# Changing a minibinder for a Pol polyprotein

The target is Pol polyprotein from Plakobranchus ocellatus.

Target sequence: MAHADFRPPDYLSLQGNVAENWKSWYQQFQNFLTAKEADHKPDTVKIAMLLNCLGPESLERYNNFEFTGEEDRTSYATVIQKFERHYLGMKRTVFSRYQFWTCVKEEGRPF

Starting binder: GESAEEIRREILEAFKFYARLFKVLLKLFMEEVKKRRKKRKKREEEGDDDEDEEEEDEEEIRETLEEIIEFMMDAIARALYFAYQLAKEMDRS

This is the structural model for those sequences.
Amino acid sequence: MAHADFRPPDYLSLQGNVAENWKSWYQQFQNFLTAKEADHKPDTVKIAMLLNCLGPESLERYNNFEFTGEEDRTSYATVIQKFERHYLGMKRTVFSRYQFWTCVKEEGRPF
Amino acid sequence: GESAEEIRREILEAFKFYARLFKVLLKLFMEEVKKRRKKRKKREEEGDDDEDEEEEDEEEIRETLEEIIEFMMDAIARALYFAYQLAKEMDRS
Repeated sequence: MAHADFRPPDYLSLQGNVAENWKSWYQQFQNFLTAKEADHKPDTVKIAMLLNCLGPESLERYNNFEFTGEEDRTSYATVIQKFERHYLGMKRTVFSRYQFWTCVKEEGRPF
Repeated sequence: GESAEEIRREILEAFKFYARLFKVLLKLFMEEVKKRRKKRKKREEEGDDDEDEEEEDEEEIRETLEEIIEFMMDAIARALYFAYQLAKEMDRS
């Protein structure tokens, strides 16, 4: 059954202070998970929600992560650690225009 | 506003994103299935075989895949609906 139509976060911005952007974005994403009653869903479902909400540039980054033999790529906590470690040291990059297509409309509208 | 060419390009790039995302999610899901079946095989070798537990585990796997697919379909459907409305408004000027 589809969840109620809560607003997902916009794509993570890779402009400006990316470390602060990550902290703010991640808080919004955690709130989104809680609103969708998804906190205790299987890790693979939470990873799916994460990658969809992060957007195409972060998906490319995910595809470049290396998981060592002890690291479990199906673990949500491990994937979060990979993104956190990467974005705390992130250099400036060109921002994607796909933000338009994945944003739910502003608060107060279902679309 | 933006030109029709720019909007068409952005729609195409969005579908490219969803295609790549879906491919990634299917691979991830297959890794989870492998992991669960490997654990079940170990339990069977140790004589700890519970058919009810195995059936519940397979149902959870199926439900997980269904949720991932539903999430992807909903996201794609919203993008398509928005693109359709925008294209109609630009054509009708």

Every structure and outcome here comes from prediction, not from measurement.

## Design 1

Q: What do the binder replacements F17→Y, E31→S, I68→M and R78→Y do?

A: They are predicted to weaken binding, so the starting binder remains the parent. On helix 1, Y17 keeps phenylalanine's contacts with target G55, P56 and L59 but loses N52, while the short S31 gives up target R73. Either loss could matter. On helix 2, positions 68 and 78 make little or no contact.

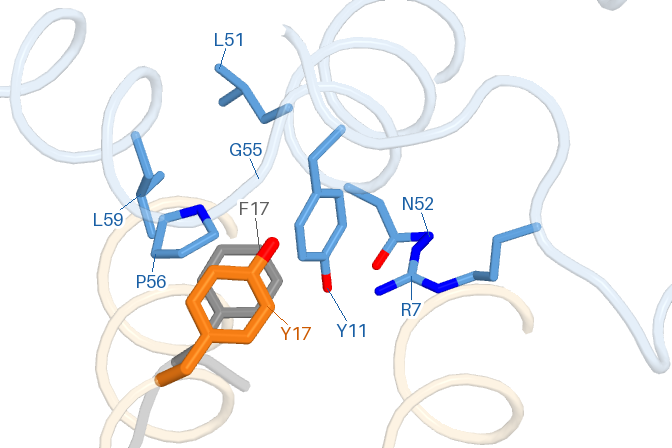
F17→Y near target N52, G55, P56 and L59, with the old side chain gray, the new one orange and target residues blue. These views use one predicted model apiece and draw its polar contacts as dashes; a bond that most other predictions lack is treated as absent in the text.

## Design 2

Q: How does the binder fare with E32→D and F71→Y?

A: The pair is expected to enhance affinity, and this design becomes the parent. Y71, on helix 2, still lies against target M49 and N52 and adds a hydrogen bond to N52. D32 touches target T44 and T74, without glutamate's hydrogen bond to T74. Binder L28 and I68 also gain contact with T44, suggesting a closer overall fit.

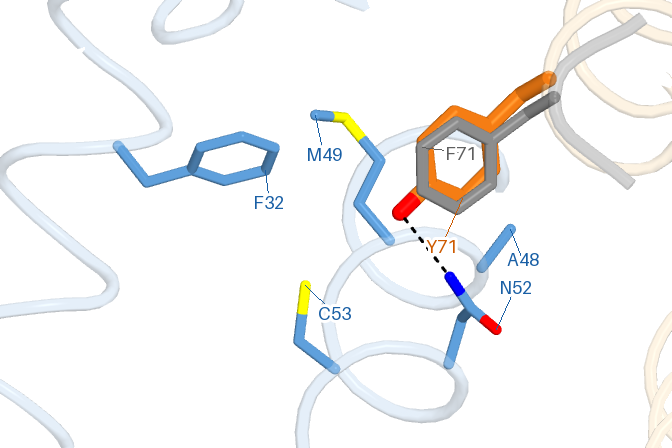
F71→Y beside target F32, M49 and N52.

## Design 3

Q: What follows from E67→D and A75→Q?

A: Predicted binding is about the same, and the parent stays. The shorter D67 preserves the salt bridge to target K41. Q75 hydrogen-bonds to target N52, which alanine only grazes, but the extra bond brings no evident net gain.

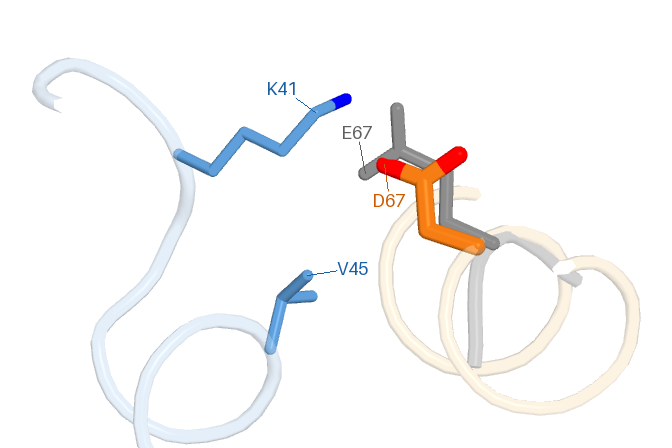
E67→D near target K41 and V45, with the old binder laid onto the new pose.

## Design 4

Q: What about F17→Y, L28→Y, E31→K and I68→V?

A: This is expected to be a much weaker binder, with no reliable placement on the target. In the parent, L28 nestles among target T44, I47, R73 and T74, and E31 touches R73. Tyrosine might crowd that space and lysine might repel the arginine, though four simultaneous changes obscure the cause.

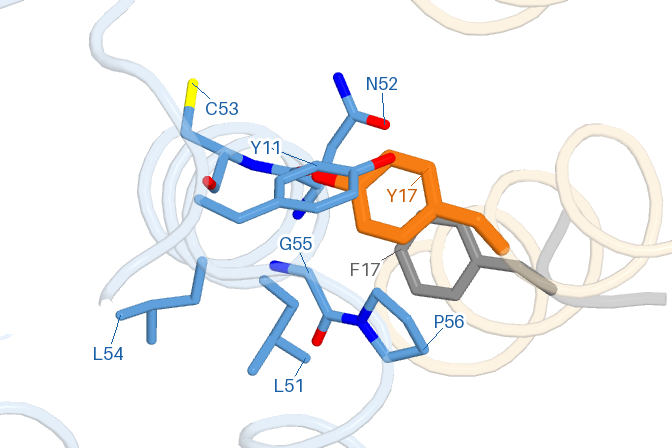
F17→Y near target L51, N52 and P56, with the variant laid onto the parent's pose.

## Design 5

Q: How do L25→Q and I68→V affect the complex?

A: They are predicted to diminish binding. Q25 still meets target A48, but offers a polar amide to a methyl group. V68, one carbon shorter than isoleucine, keeps target V45 and loses T44. Reduced nonpolar contact is a plausible explanation.

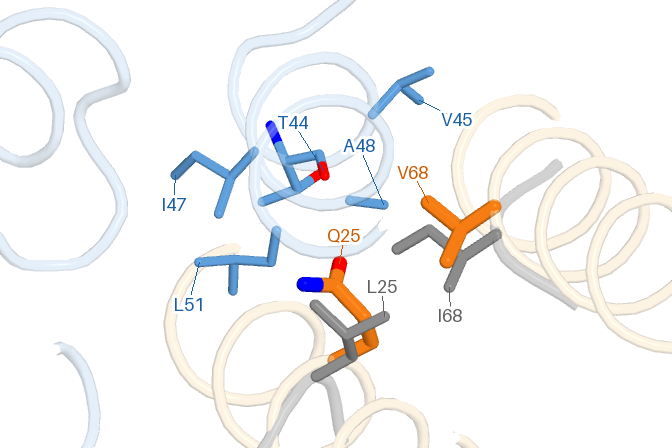
L25→Q and I68→V facing target T44, V45 and A48.

## Design 6

Q: What happens with R20→Y and K35→A?

A: The pair is expected to reduce affinity. Y20 rests against target L59 and hydrogen-bonds to N63, whereas arginine only brushes P56 and L59. Alanine, however, forfeits K35's salt bridge to target D72 and hydrogen bond to T74, which may outweigh those gains.

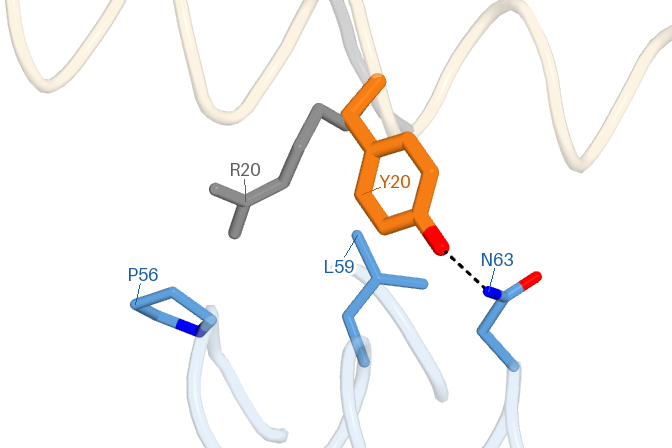
R20→Y near target P56, L59 and N63.

## Design 7

Q: Where do L21→Q and D32→Y take the binder?

A: They are predicted to weaken binding sharply. L21 contacts target L51, N52 and L59, but glutamine keeps only N52. Y32 retains target T44 and loses T74. Parting from both leucines probably hurts, since their hydrocarbon side chains favor a nonpolar partner.

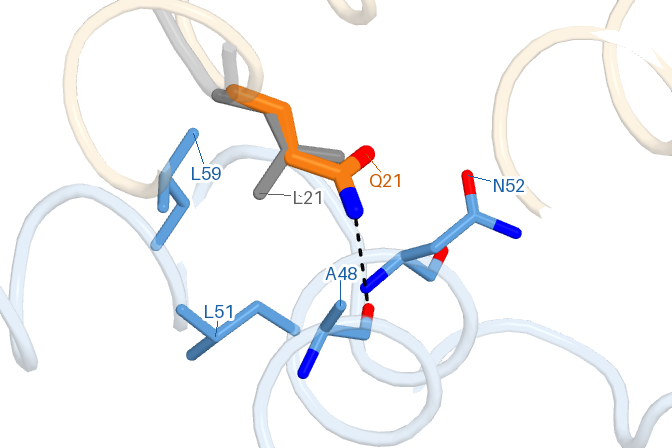
L21→Q beside target L51, N52 and L59.

## Design 8

Q: What is the effect of F17→S and I68→Q?

A: Expected affinity falls steeply, and the modelled binding position is uncertain. Serine is too small to cover target N52, G55, P56 and L59 as phenylalanine does, and glutamine brings polarity to the contact with target T44 and V45. Both helices plausibly lose nonpolar support.

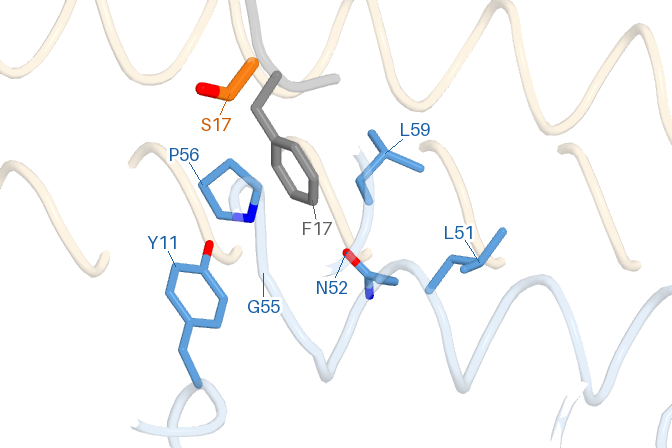
F17→S near target N52, G55, P56 and L59.

## Design 9

Q: What comes of F17→V and Y71→F?

A: A far weaker binder is expected. Valine is nonpolar, yet reaches only target P56 of phenylalanine's four partners, suggesting that size and shape matter too. F71 lies against target A48 and M49 and loses N52 altogether, partly undoing design 2.

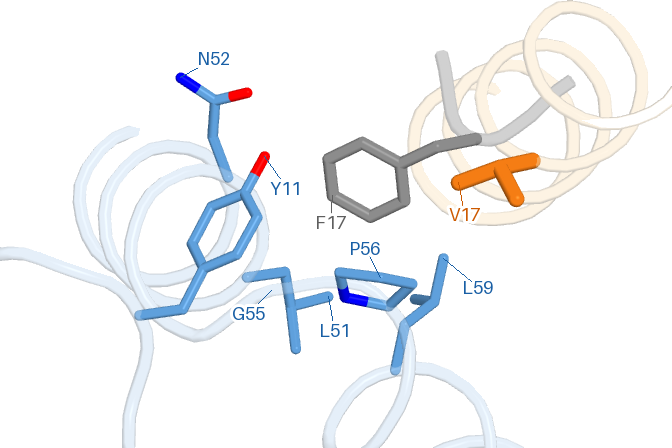
F17→V near target G55, P56 and L59.

## Design 10

Q: How does the binder respond to F17→Y, L21→A, E31→V and E67→R?

A: The set is predicted to diminish binding greatly and yields no trustworthy arrangement. Alanine removes most of the side chain that meets target L51 and L59, while R67 replaces the salt bridge to target K41 with a like charge. Both are possible causes, and the other replacements may contribute.

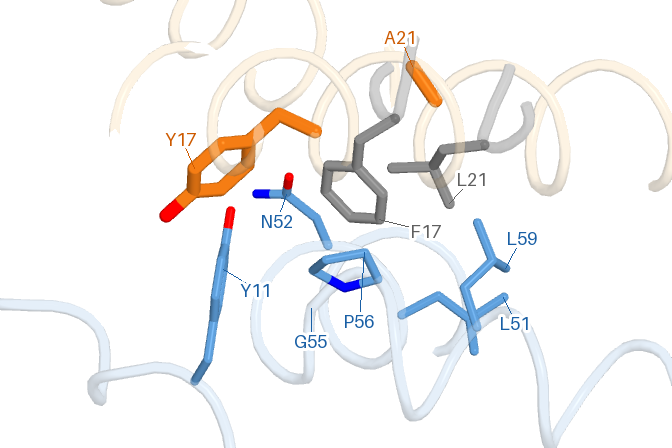
F17→Y and L21→A near target L51, N52 and L59, with the variant laid onto the parent's pose.

## Design 11

Q: What do G1→H, V24→I, T64→I and E67→A bring?

A: Expected affinity is essentially unchanged, so design 2 remains the parent. I24 adds target N63 to L59 and Y62, and I64 adds target T44 and V45 to P42. A67 touches target V45 but cannot form the K41 salt bridge, and binder D32 loses its contacts. Gains and losses may cancel. H1 makes no lasting contact.

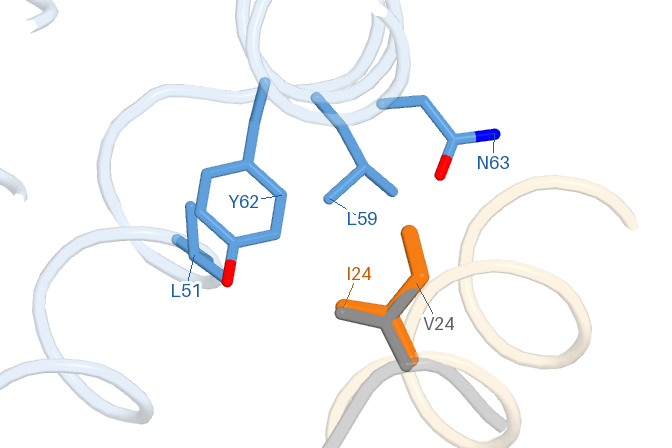
V24→I beside target L59, Y62 and N63.

## Design 12

Q: What results from F17→L, Y18→N, V24→Y and D32→N?

A: The combination is expected to reduce affinity markedly, and the binder cannot be placed with confidence. Leucine lacks F17's flat ring, and tyrosine may be too bulky where V24 meets target L59 and Y62. Without dependable contacts, these remain guesses.

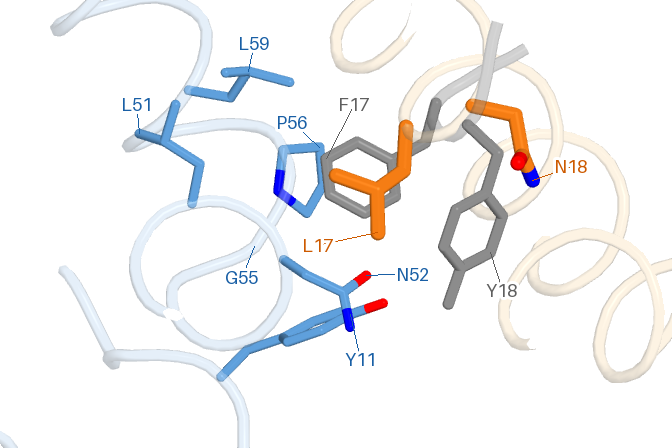
F17→L and Y18→N near target N52, P56 and L59.

## Design 13

Q: What changes with L28→F and E67→Q?

A: Predicted binding is much weaker, with no convincing model of the complex. Q67 lacks the charge that pairs with target K41, but design 11 tolerates losing it. Suspicion therefore falls on F28, whose ring, like tyrosine's in design 4, may not fit among target T44, I47, R73 and T74.

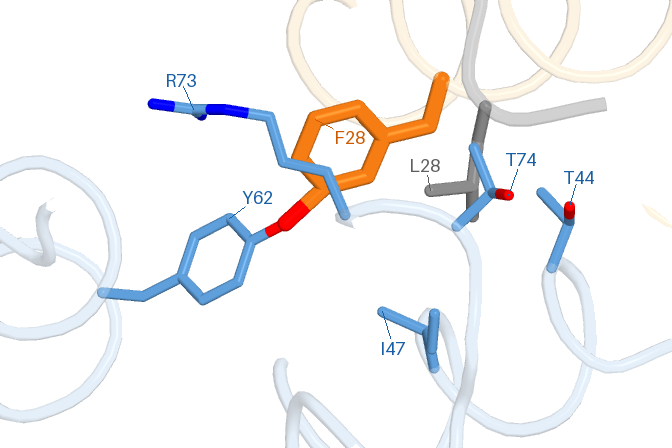
L28→F among target T44, I47, R73 and T74.

## Design 14

Q: How do F17→K and V24→I play out?

A: They are predicted to weaken binding severely. K17 hydrogen-bonds to target Y11 and N52, including the N52 backbone, but abandons G55, P56 and L59. I24 keeps valine's partners and is tolerated in design 11, so lysine is the likelier cause. Its bonds apparently cannot replace the ring's packing.

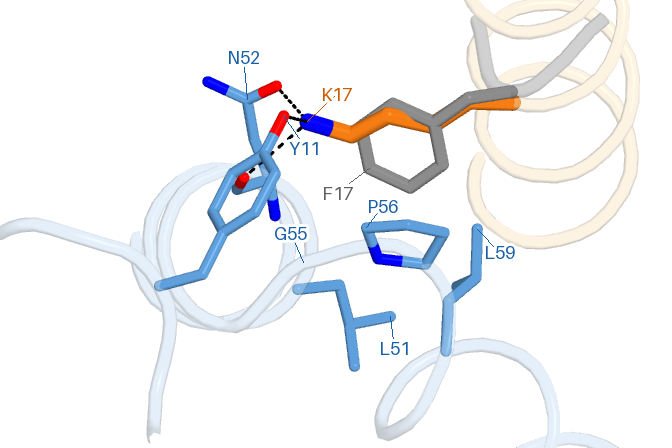
F17→K near target Y11, N52 and P56.

## Design 15

Q: What should we expect from F17→M, Y18→Q, E31→D and I68→E?

A: This is expected to be a far weaker binder, and its position is unresolved. Flexible methionine may cover target G55 and P56 less well than a ring, and E68 puts a charge beside nonpolar target V45. The individual effects cannot be separated.

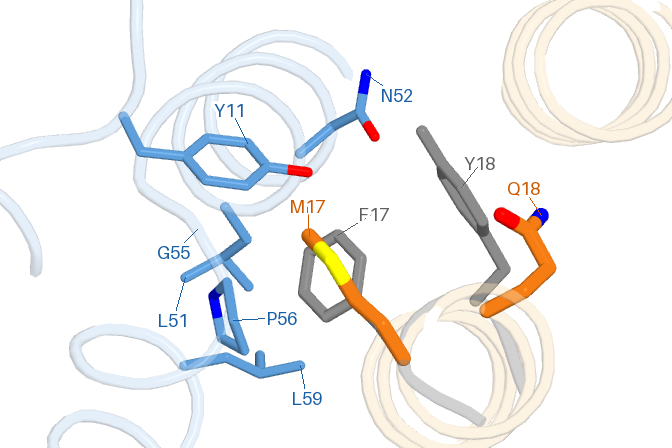
F17→M and Y18→Q near target N52, G55 and P56.

## Design 16

Q: What is the outcome of G1→H, R20→K, T64→I and D74→Y?

A: Together they are predicted to boost binding, making this the new parent. K20 forms a salt bridge with target E60 that R20 lacks in design 2, and I64 extends from target P42 to V45. Y74 only skims target P8, and H1 has no lasting partner. Binder Y71 gains target F32 but loses its hydrogen bond to N52. The added salt bridge and nonpolar contact may both help, though neither is tested alone.

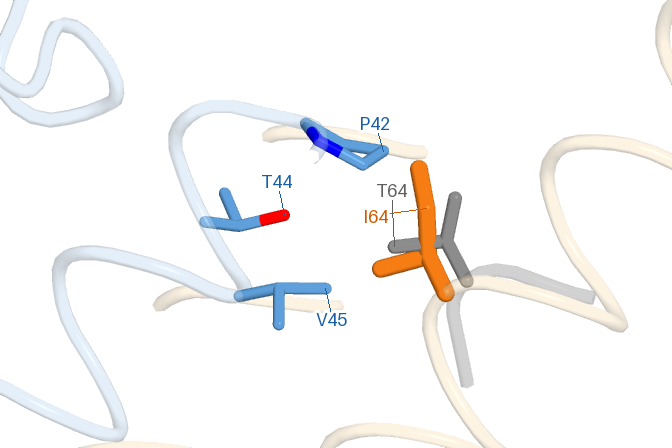
T64→I beside target P42, T44 and V45.

## Design 17

Q: What happens with I64→S and E67→W?

A: They are expected to reduce affinity, so the parent stays. S64 trades contact with target P42 and V45 for a hydrogen bond to T44. W67 spreads over target V45, A48 and M49 but gives up K41, which binder E63 takes over. Binder I68 also loses V45, suggesting that the new contacts come at the expense of the existing fit.

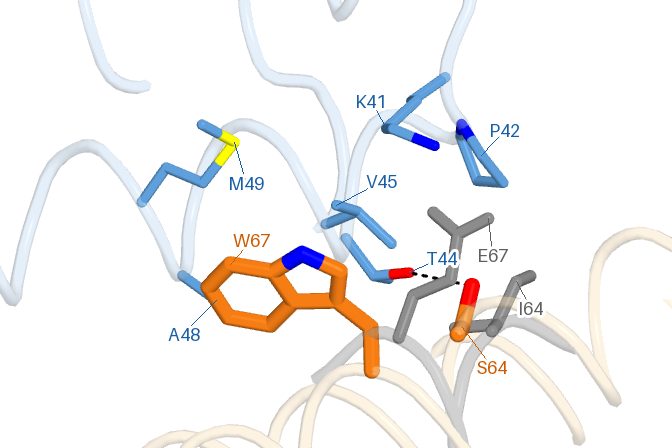
I64→S and E67→W near target K41, P42, V45 and M49.

## What this target wants

Design 16 is the best overall and is expected to be a much stronger binder than the start. It carries E32→D and F71→Y from design 2, plus G1→H, R20→K, T64→I and D74→Y.

Final binder: HESAEEIRREILEAFKFYAKLFKVLLKLFMEDVKKRRKKRKKREEEGDDDEDEEEEDEEEIREILEEIIEYMMYAIARALYFAYQLAKEMDRS

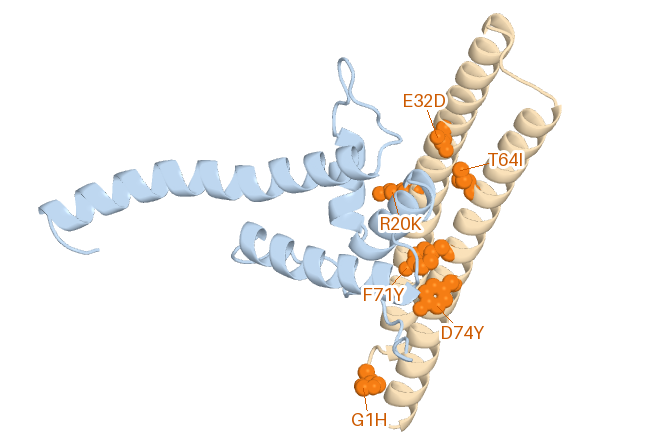
The final complex, with the target pale blue, the binder pale orange and side chains that differ from the start as orange spheres.

On binder helix 1, the predictions favor phenylalanine at 17 over target G55, P56 and L59; every design replacing it fares worse, though always alongside other changes. They favor leucines at 21, 25 and 28, against target L51, A48 and I47 respectively, and valine or isoleucine at 24. Around this nonpolar stripe, binder K20 and K35 pair with target E60 and D72, and D32 hydrogen-bonds to target T44.

On helix 2, they favor isoleucines at 64 and 68 around target V45, and tyrosine at 71 against target F32, M49 and N52. An acid at 67 suits target K41 but appears dispensable.

The predictions argue against aromatic rings at 28, removing the lysine at 35, and small or polar side chains in the nonpolar stripe. Here, a new hydrogen bond does not seem to repay lost packing.